Substitutions in a nanobody against a bacterial GIY-YIG domain protein

The target was a bacterial GIY-YIG domain-containing protein, possibly just one domain of it: MKIMHYVYVLKSLKDKELYVGRTENLKNRIVEHNKGKVPSTRDRRPLKFVYCEASNNVKDAAHREKYLKTAWGKRYLKNRLKNDA

The binder began as this nanobody, numbered sequentially like the target rather than by an antibody scheme: EVQLVESGGGLVQPGGSLRLSCAASGVTSGNYLAGWFRQAPGKGREFVATHFQLGRSGRTNYADSVKGRFTISRDNAGNSVYLQMNSLRAEDTAVYYCLFLELTVEPPLEVYEYWGQGTQVTVSS

Computed backbone of the complex, before any changes:
């Protein structure tokens, strides 16, 4: 019934670095991360949530994901989360 | 189990205000994304406003179409999420849905997605 576009950020407790992803089904995507089916995070588990946001459409979500993956975007996230990390 | 109940919808004239409430029960996590989405007749569901909470840190986001007119908030206990809607326009007419996306505190990662039943907002002269 509903198609949601999420951009999410995880932090590896193993290497302390961020992962940025985009999905239309966050629950299923997180299951894939847990099962080690996402190559970029498979050897970086365990992971914790750091950030999540919703988006109106796939283009806005993709643009946001791309920005957050850049060094500038990751620096922005680390600065916003330093008081909790 | 989390249950969401929306209220505060209704009929209002252009330029008016409404305050929507989403009462959440059964919430056990301080880590979540909560927010409001809307769906007008014949249209897809549209993001309106969200609040992301992680520990003590919170972040709000608004769709461009409502920025400056709508304000999302929550009570201190985190049991309710509100949407203050000011300067309402005819194009704001829609069913408004509350979303609550509960995130686990410790690994393994889990996501629990909950939606309210919707509340009708009609802006008409």
């Amino acid at each position: 019934m509903k198609i949601m576009h999420y951009v999410y950020v995880l932090k590896s407790l193993k290497d302390k670095e961020l992962y940025v992803g985009r999905t239309e089904n966050l629950k299923n995507r997180i299951v894939e991360h847990n099962k080690g089916k996402v190559p970029s995070t498979r050897d970086r588990r365990p992971l914790k949530f750091v950030y999540c946001e919703a988006s109106n459409n796939v283009k806005d979500a993709a643009h946001r994901e791309k920005y957050l993956k850049t060094a500038w975007g990751k620096r922005y996230l680390k600065n916003r989360l330093k008081n909790d990390a | 189990e989390v249950q969401l109940v929306e209220s505060g919808g209704g009929l209002v004239q252009p330029g008016g205000s409404l305050r929507l409430s989403c009462a959440a029960s059964g919430v056990t996590s301080g880590n979540y994304l909560a927010g409001w989405f809307r769906q007008a007749p014949g249209k897809g569901r549209e993001f309106v406003a969200t609040h992301f909470q992680l520990g003590r840190s919170g972040r709000t986001n608004y769709a461009d179409s409502v920025k400056g007119r709508f304000t999302i908030s929550r009570d201190n206990a985190g049991n309710s999420v509100y949407l203050q809607m000011n300067s309402l326009r005819a194009e704001d007419t829609a069913v408004y849905y509350c979303l609550f996306l509960e995130l686990t505190v410790e690994p393994p990662l889990e996501v629990y997605e909950y939606w309210g039943q919707g509340t009708q907002v009609t802006v008409s002269s």

All structures and effects of sequence changes described here were inferred from computer predictions, not measured.

The first design carried T50F+L54I, and predicted affinity fell. In the binder's CDR2, Thr50 had only grazed target Ala54, whereas Phe50 lay against target Glu53, and Ile54 traded target Val50 for Phe49. Elsewhere, binder Leu33 left target Tyr6, and binder Asn61 lost its hydrogen bond to target Tyr51. These losses may have outweighed the new contacts, and the starting nanobody remained the parent sequence.

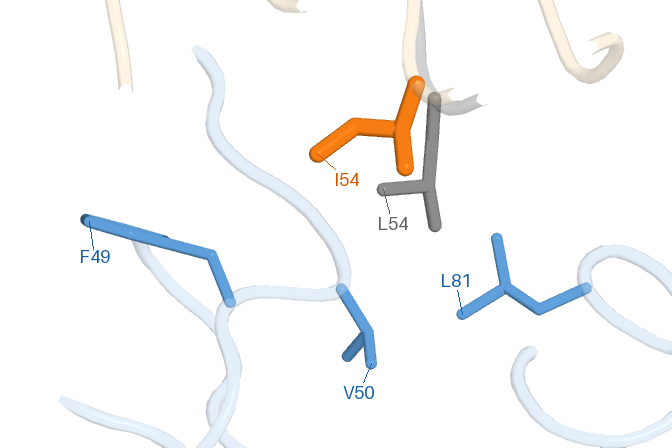
L54I, with the old side chain in gray, the new one in orange, and target Phe49, Val50 and Leu81 in blue. Dashes in these pictures mark polar contacts in a single prediction; only those that persist from model to model count as bonds in the text.

F52Y+L103W came out behind in the prediction. Binder Phe52, in CDR2, had rested on target Val50, Tyr51 and Cys52, and Leu103, in CDR3, on target Phe49. The variant could not be placed reliably, so its contacts were unknown. An added hydroxyl or a bulky indole may have fitted poorly against this largely nonpolar strand.

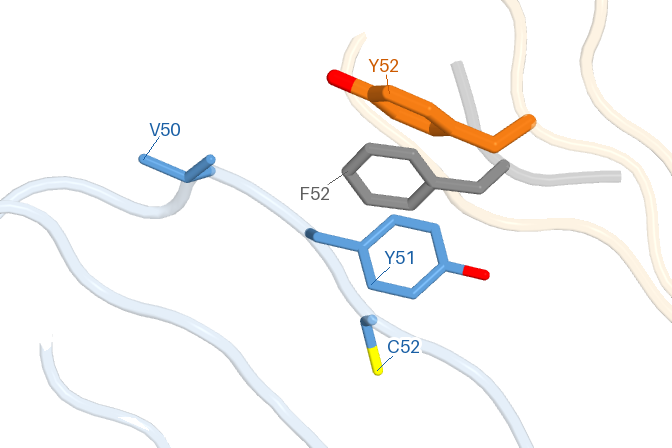
F52Y, overlaid on the parent's pose, near target Val50, Tyr51 and Cys52.

L33Y+F52Y was predicted to impair binding severely. Leu33, in CDR1, had touched target Tyr6, Cys52 and Glu53, sharing Cys52 with binder Phe52. No dependable pose emerged, but two tyrosines could plausibly have crowded the same patch.

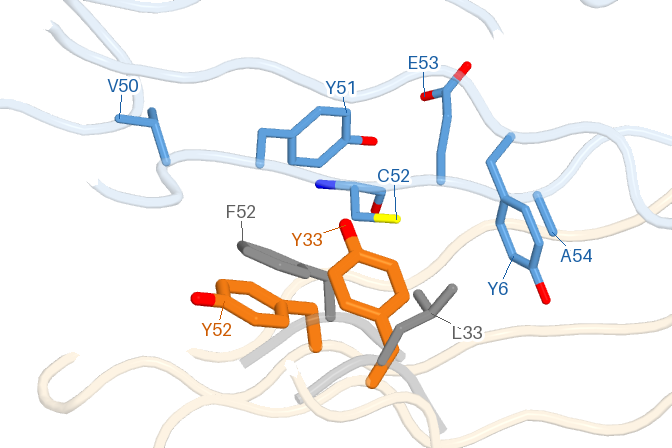
L33Y+F52Y, overlaid on the parent's pose, with target Tyr6 and Val50 through Ala54.

With L33K+V111E, predicted affinity dropped sharply. Besides replacing Leu33, this design removed CDR3's Val111, which had nestled against target Leu26, Lys27, Ile30 and Phe49. The pose was uncertain. Burying a charge means stripping away its water, a cost that may have applied at both sites despite the nearby target Glu53 and Lys27.

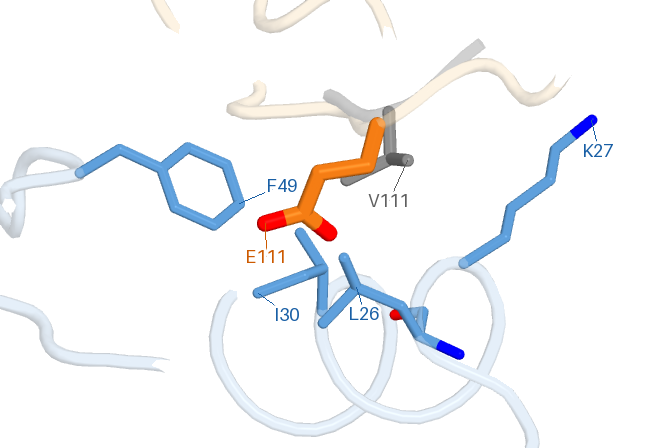
V111E, overlaid on the parent's pose, among target Leu26, Lys27, Ile30 and Phe49.

S57D+L109F was expected to hurt badly. Ser57, in CDR2, had hydrogen-bonded to target Asp84, which an aspartate would tend to repel. Leu109, in CDR3, had sat among target Leu10, Ile30, Leu47, Lys48 and Phe49, with a backbone hydrogen bond to Asn34. A rigid aromatic ring may not have suited that pocket, though no trustworthy pose was available to show it.

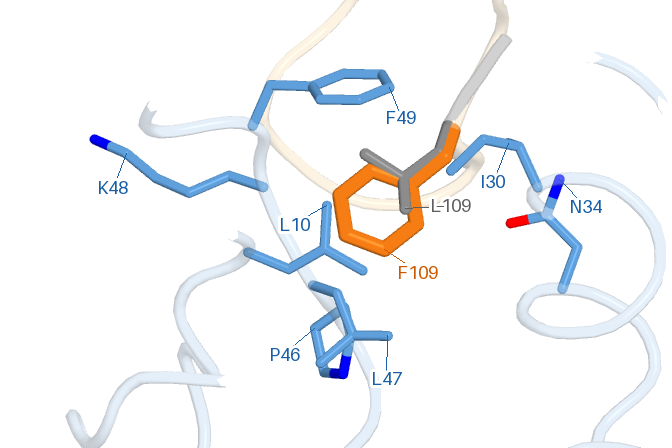
L109F, overlaid on the parent's pose, among target Leu10, Ile30, Asn34 and Pro46 through Phe49.

F52Y+L99T finished far behind in the prediction, with the binder's placement unresolved. Leu99, in CDR3, had only brushed target Tyr6, so its contacts explained little. All three designs containing Tyr52 had now fallen short, casting suspicion on the hydroxyl, although it was never tested alone.

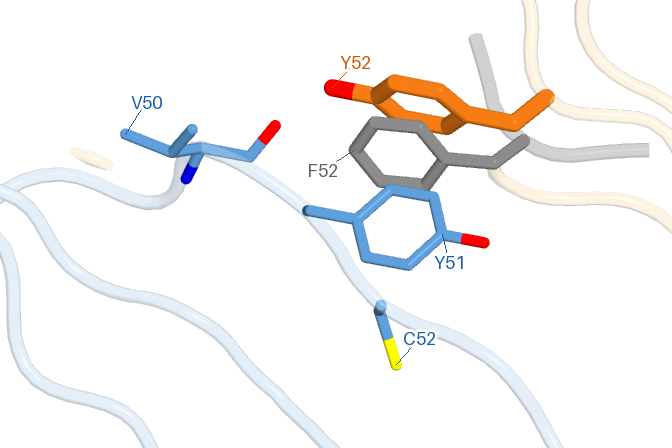
F52Y from the F52Y+L99T design, overlaid on the parent's pose, beside target Val50, Tyr51 and Cys52.

For L103I+L109P, predicted affinity rose. Ile103 kept the contact with target Phe49. Pro109 reached less of the pocket than leucine had, touching target Ile30 and Asn34, but preserved the backbone hydrogen bond. Binder Pro107 and Pro108 picked up target Leu47 and Asn34, respectively, while binder Leu33 and Val111 let go of target Glu53 and Ile30. A third consecutive proline may have stiffened CDR3 in a useful shape. This design became the parent sequence.

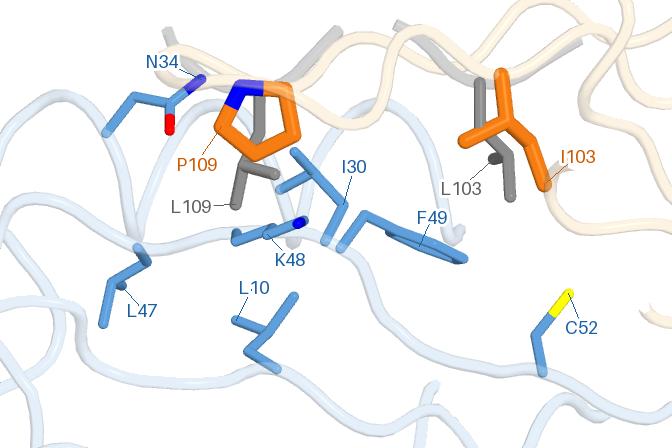
L103I+L109P with target Leu10, Ile30, Asn34, Leu47, Lys48, Phe49 and Cys52.

S57M+P107W was predicted to impair binding. Met57 left target Asp84 for Tyr51, Leu77, Arg80 and Leu81, and Trp107 kept target Pro46 and Leu47 while exchanging Leu13 for Asn34 and Arg45. Binder Arg59 gained a salt bridge to target Glu53, but binder Glu106 lost its own to target Lys48, and binder Pro109 stopped packing against target Asn34. The larger side chains reached more of the target, perhaps at the cost of CDR3's fit.

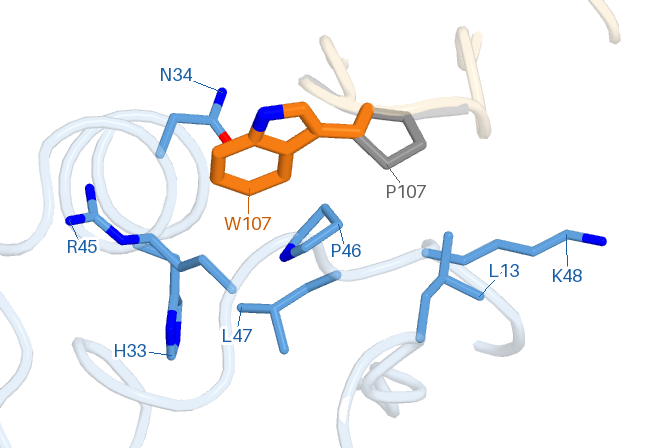
P107W near target Leu13, His33, Asn34 and Arg45 through Lys48.

R56K+E106D, two conservative substitutions, sent predicted affinity steeply down. Neither arginine nor lysine at CDR2 position 56 held a consistent contact. In CDR3, Glu106 had formed a salt bridge with target Lys48, which Asp106, one methylene shorter, hardly reached. Binder Pro109 also lost its packing on target Asn34. The charge probably needed glutamate's length to be useful.

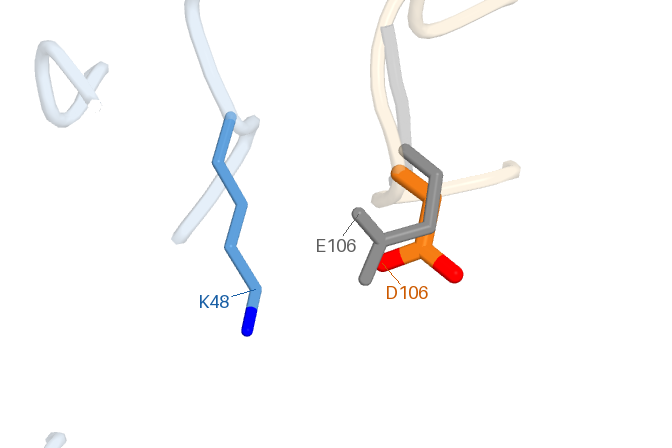
E106D beside target Lys48.

L54G+P107Q came out far behind in the prediction. The binder docked differently: Gly54 had no lasting contact where leucine had met target Val50, and Gln107 abandoned target Leu13, Pro46 and Leu47 for hydrogen bonds to Asn25 and the backbone of Leu26. Removing two nonpolar contacts may have undermined the original arrangement.

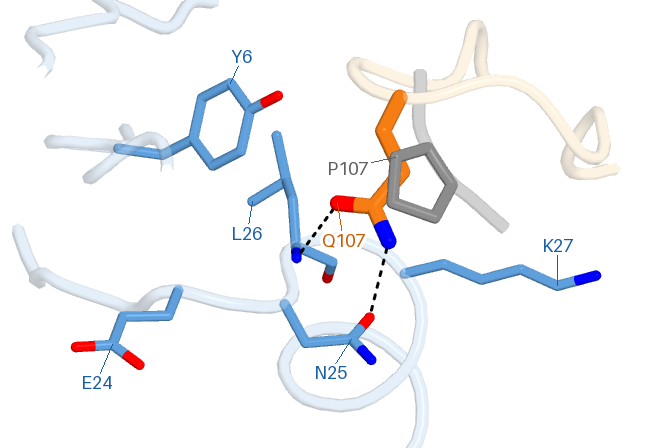
P107Q, with the old binder overlaid on the new pose, near target Tyr6 and Glu24 through Lys27.

L33T+V105L was expected to hurt. Val105, in CDR3, had leaned on target Phe49 and paired with it backbone to backbone. In a different pose, Leu105 met target Lys27 instead, while Thr33 left target Tyr6 and Cys52 and merely skimmed Asn34 and Pro46. Valine favors an extended backbone, which may have supported the lost pairing.

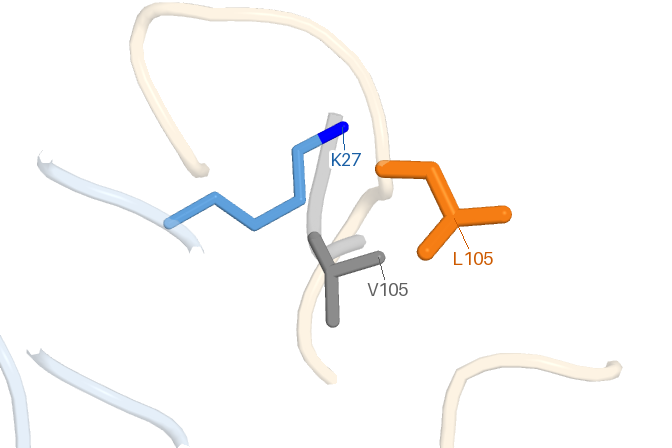
V105L, with the old binder overlaid on the new pose, next to target Lys27.

A34V+R59L came out ahead in the prediction. Position 34, in CDR1, made no regular target contact before or after. In CDR2, Arg59 had sat against target Arg80, placing two positive charges together, whereas Leu59 settled against target Tyr51, Tyr76 and Arg80. Binder Ser57 and Tyr112 also gained contacts with target Leu81 and Lys27, respectively. Swapping repulsion for nonpolar packing was a plausible explanation, though Val34 may have contributed indirectly. Both substitutions entered the parent sequence.

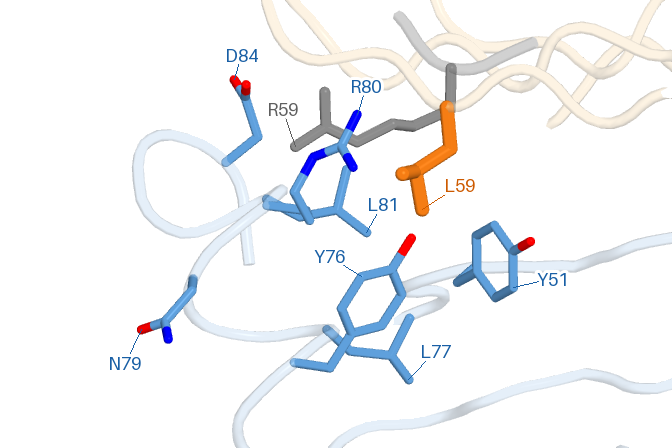
R59L among target Tyr51, Tyr76, Leu77, Asn79, Arg80, Leu81 and Asp84.

L59R+I103L lowered predicted affinity greatly. It restored two starting residues, giving up Leu59 against the target's tyrosines and Ile103 against its Phe49, and yielded no reliable pose. Renewed repulsion from target Arg80 may have mattered, but both residues had been tolerated earlier, so the size of the drop remained unexplained.

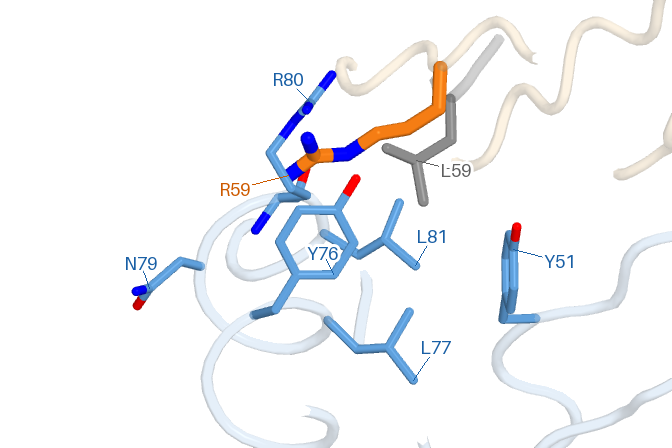
L59R, overlaid on the parent's pose, near target Tyr51, Tyr76, Leu77 and Asn79 through Leu81.

L99F+P109G was predicted to impair binding heavily. Phe99 reached target Met4, but Gly109 lost the backbone hydrogen bond to target Asn34 and only grazed Lys27 and Ile30. Binder Leu33 and Arg45 found new contacts, while binder Leu54, Ser57 and Asn61 lost theirs with target Val50, Leu81 and Tyr51. Glycine, flexible and lacking a side chain, may have left CDR3 poorly anchored.

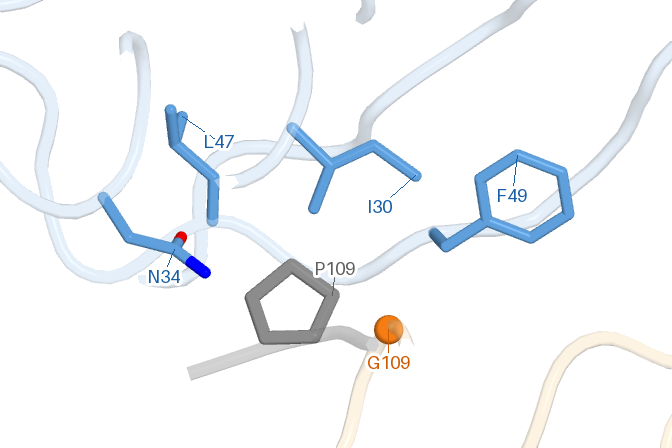
P109G near target Ile30, Asn34, Leu47 and Phe49.

Predicted affinity fell a long way with S57H+P108L. His57 hydrogen-bonded to target Arg80, where serine had touched Leu81, and Leu108 did not maintain proline's contact with target Asn34. The pose shifted, adding contacts for binder Leu33 and Arg45 but drawing binder Leu54 off target Val50 and Asp84, and binder Leu59 off target Arg80. The gains apparently did not make up for that disruption.

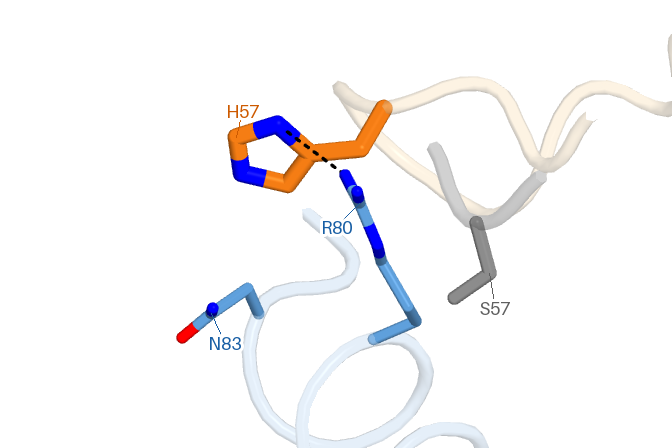
S57H, with the old binder overlaid on the new pose, beside target Arg80 and Asn83.

L54F+L59S was expected to hurt considerably. The two leucines had covered target Val50, Asp84, Tyr51, Tyr76 and Arg80. The binder now docked another way, with Phe54 against target Val31 and Lys35, and Ser59 hydrogen-bonded to target Arg45. Serine may have been too small and polar to hold the tyrosine patch, or phenylalanine too bulky for its original site.

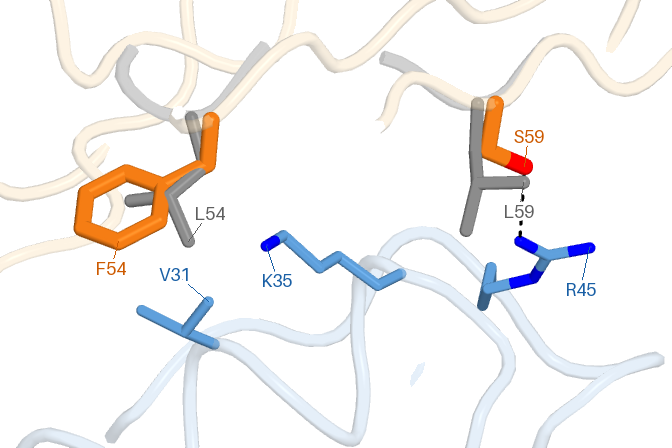
L54F+L59S, with the old binder overlaid on the new pose, near target Val31, Lys35 and Arg45.

V111T+Y112V ended up well behind in the prediction, by a large margin and without a credible pose. In CDR3, Val111 had contacted target Leu26 and Phe49, and Tyr112 target Lys27. Threonine resembles valine in shape but brings a hydroxyl to that oily surface, which may have been costly, as may the loss of the tyrosine ring.

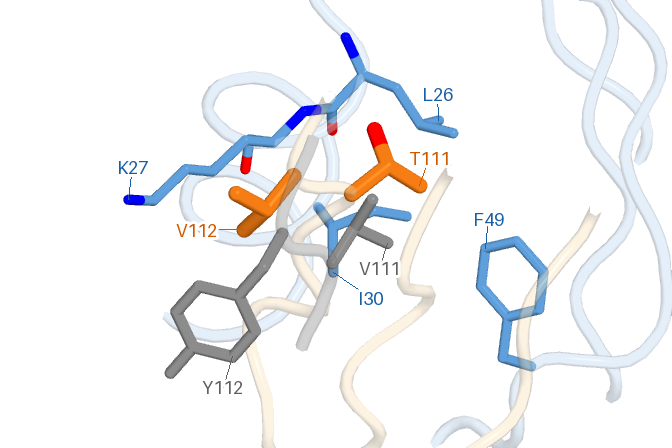
V111T+Y112V, overlaid on the parent's pose, with target Leu26, Lys27, Ile30 and Phe49.

T104Q+P109M was predicted to improve binding. In CDR3, Thr104 had scarcely met target Phe49, and Gln104 made no consistent contact. Met109 reoccupied the pocket of target Leu10, Ile30, Leu47, Lys48 and Phe49 while keeping the backbone hydrogen bond to Asn34. Binder Leu54 and Val111 gained target Leu81 and Ile30, although binder Pro108, Val111 and Tyr112 released target Asn34, Phe49 and Lys27, respectively. Methionine's flexible chain probably fitted the pocket well, but its effect was not separated from that of Gln104. Both were kept.

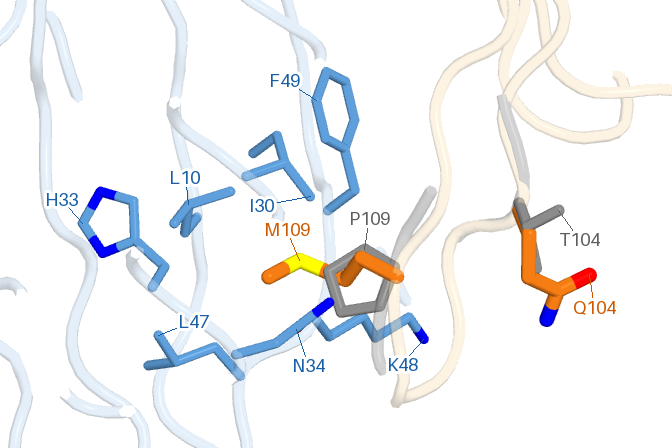
T104Q+P109M with target Leu10, Ile30, His33, Asn34 and Leu47 through Phe49.

That design was the best overall, with a confidently modelled interface and far higher predicted affinity than the start. It carried A34V+R59L+L103I+T104Q+L109M: EVQLVESGGGLVQPGGSLRLSCAASGVTSGNYLVGWFRQAPGKGREFVATHFQLGRSGLTNYADSVKGRFTISRDNAGNSVYLQMNSLRAEDTAVYYCLFLEIQVEPPMEVYEYWGQGTQVTVSS

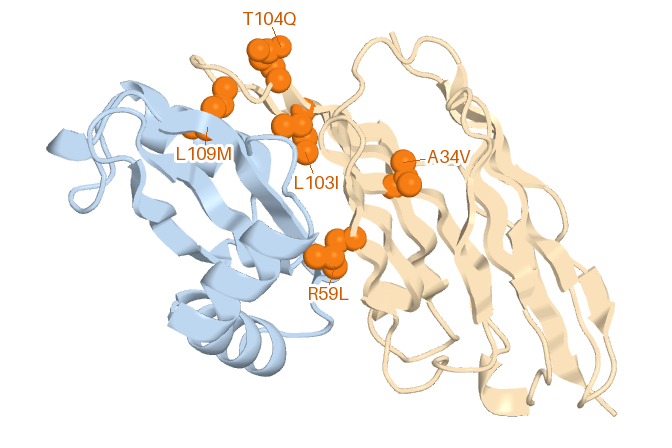
The final complex, with the target in pale blue, the binder in pale orange and side chains that differ from the start as orange spheres.

Overall, the predictions favored nonpolar cover along the target strand from Leu47 to Ala54 and on the neighboring helices. In the binder's CDR3, that meant Ile103 and Val105 on target Phe49, Val111 on target Leu26 and Ile30, and prolines at 107 and 108. Position 109 did best with a nonaromatic hydrophobic residue, finally methionine, that kept the backbone hydrogen bond to target Asn34. Binder Leu33, Phe52 and Leu54 were best left alone, and leucine was preferred to arginine at 59, facing target Tyr51, Tyr76 and Arg80. Framework Phe37, Phe47 and Trp115 covered target Met4, Ala54 and Asn56.

The favored polar links were binder Glu106 to target Lys48, binder Asn61 to target Tyr51, and the backbone pairing of binder Val105 with target Phe49. The predictions argued against charges or hydroxyls on the nonpolar patches, like charges facing each other, glycine at contact positions, and added bulk at 52, 57 or 107. Because substitutions always came in pairs, each of these preferences remained an inference.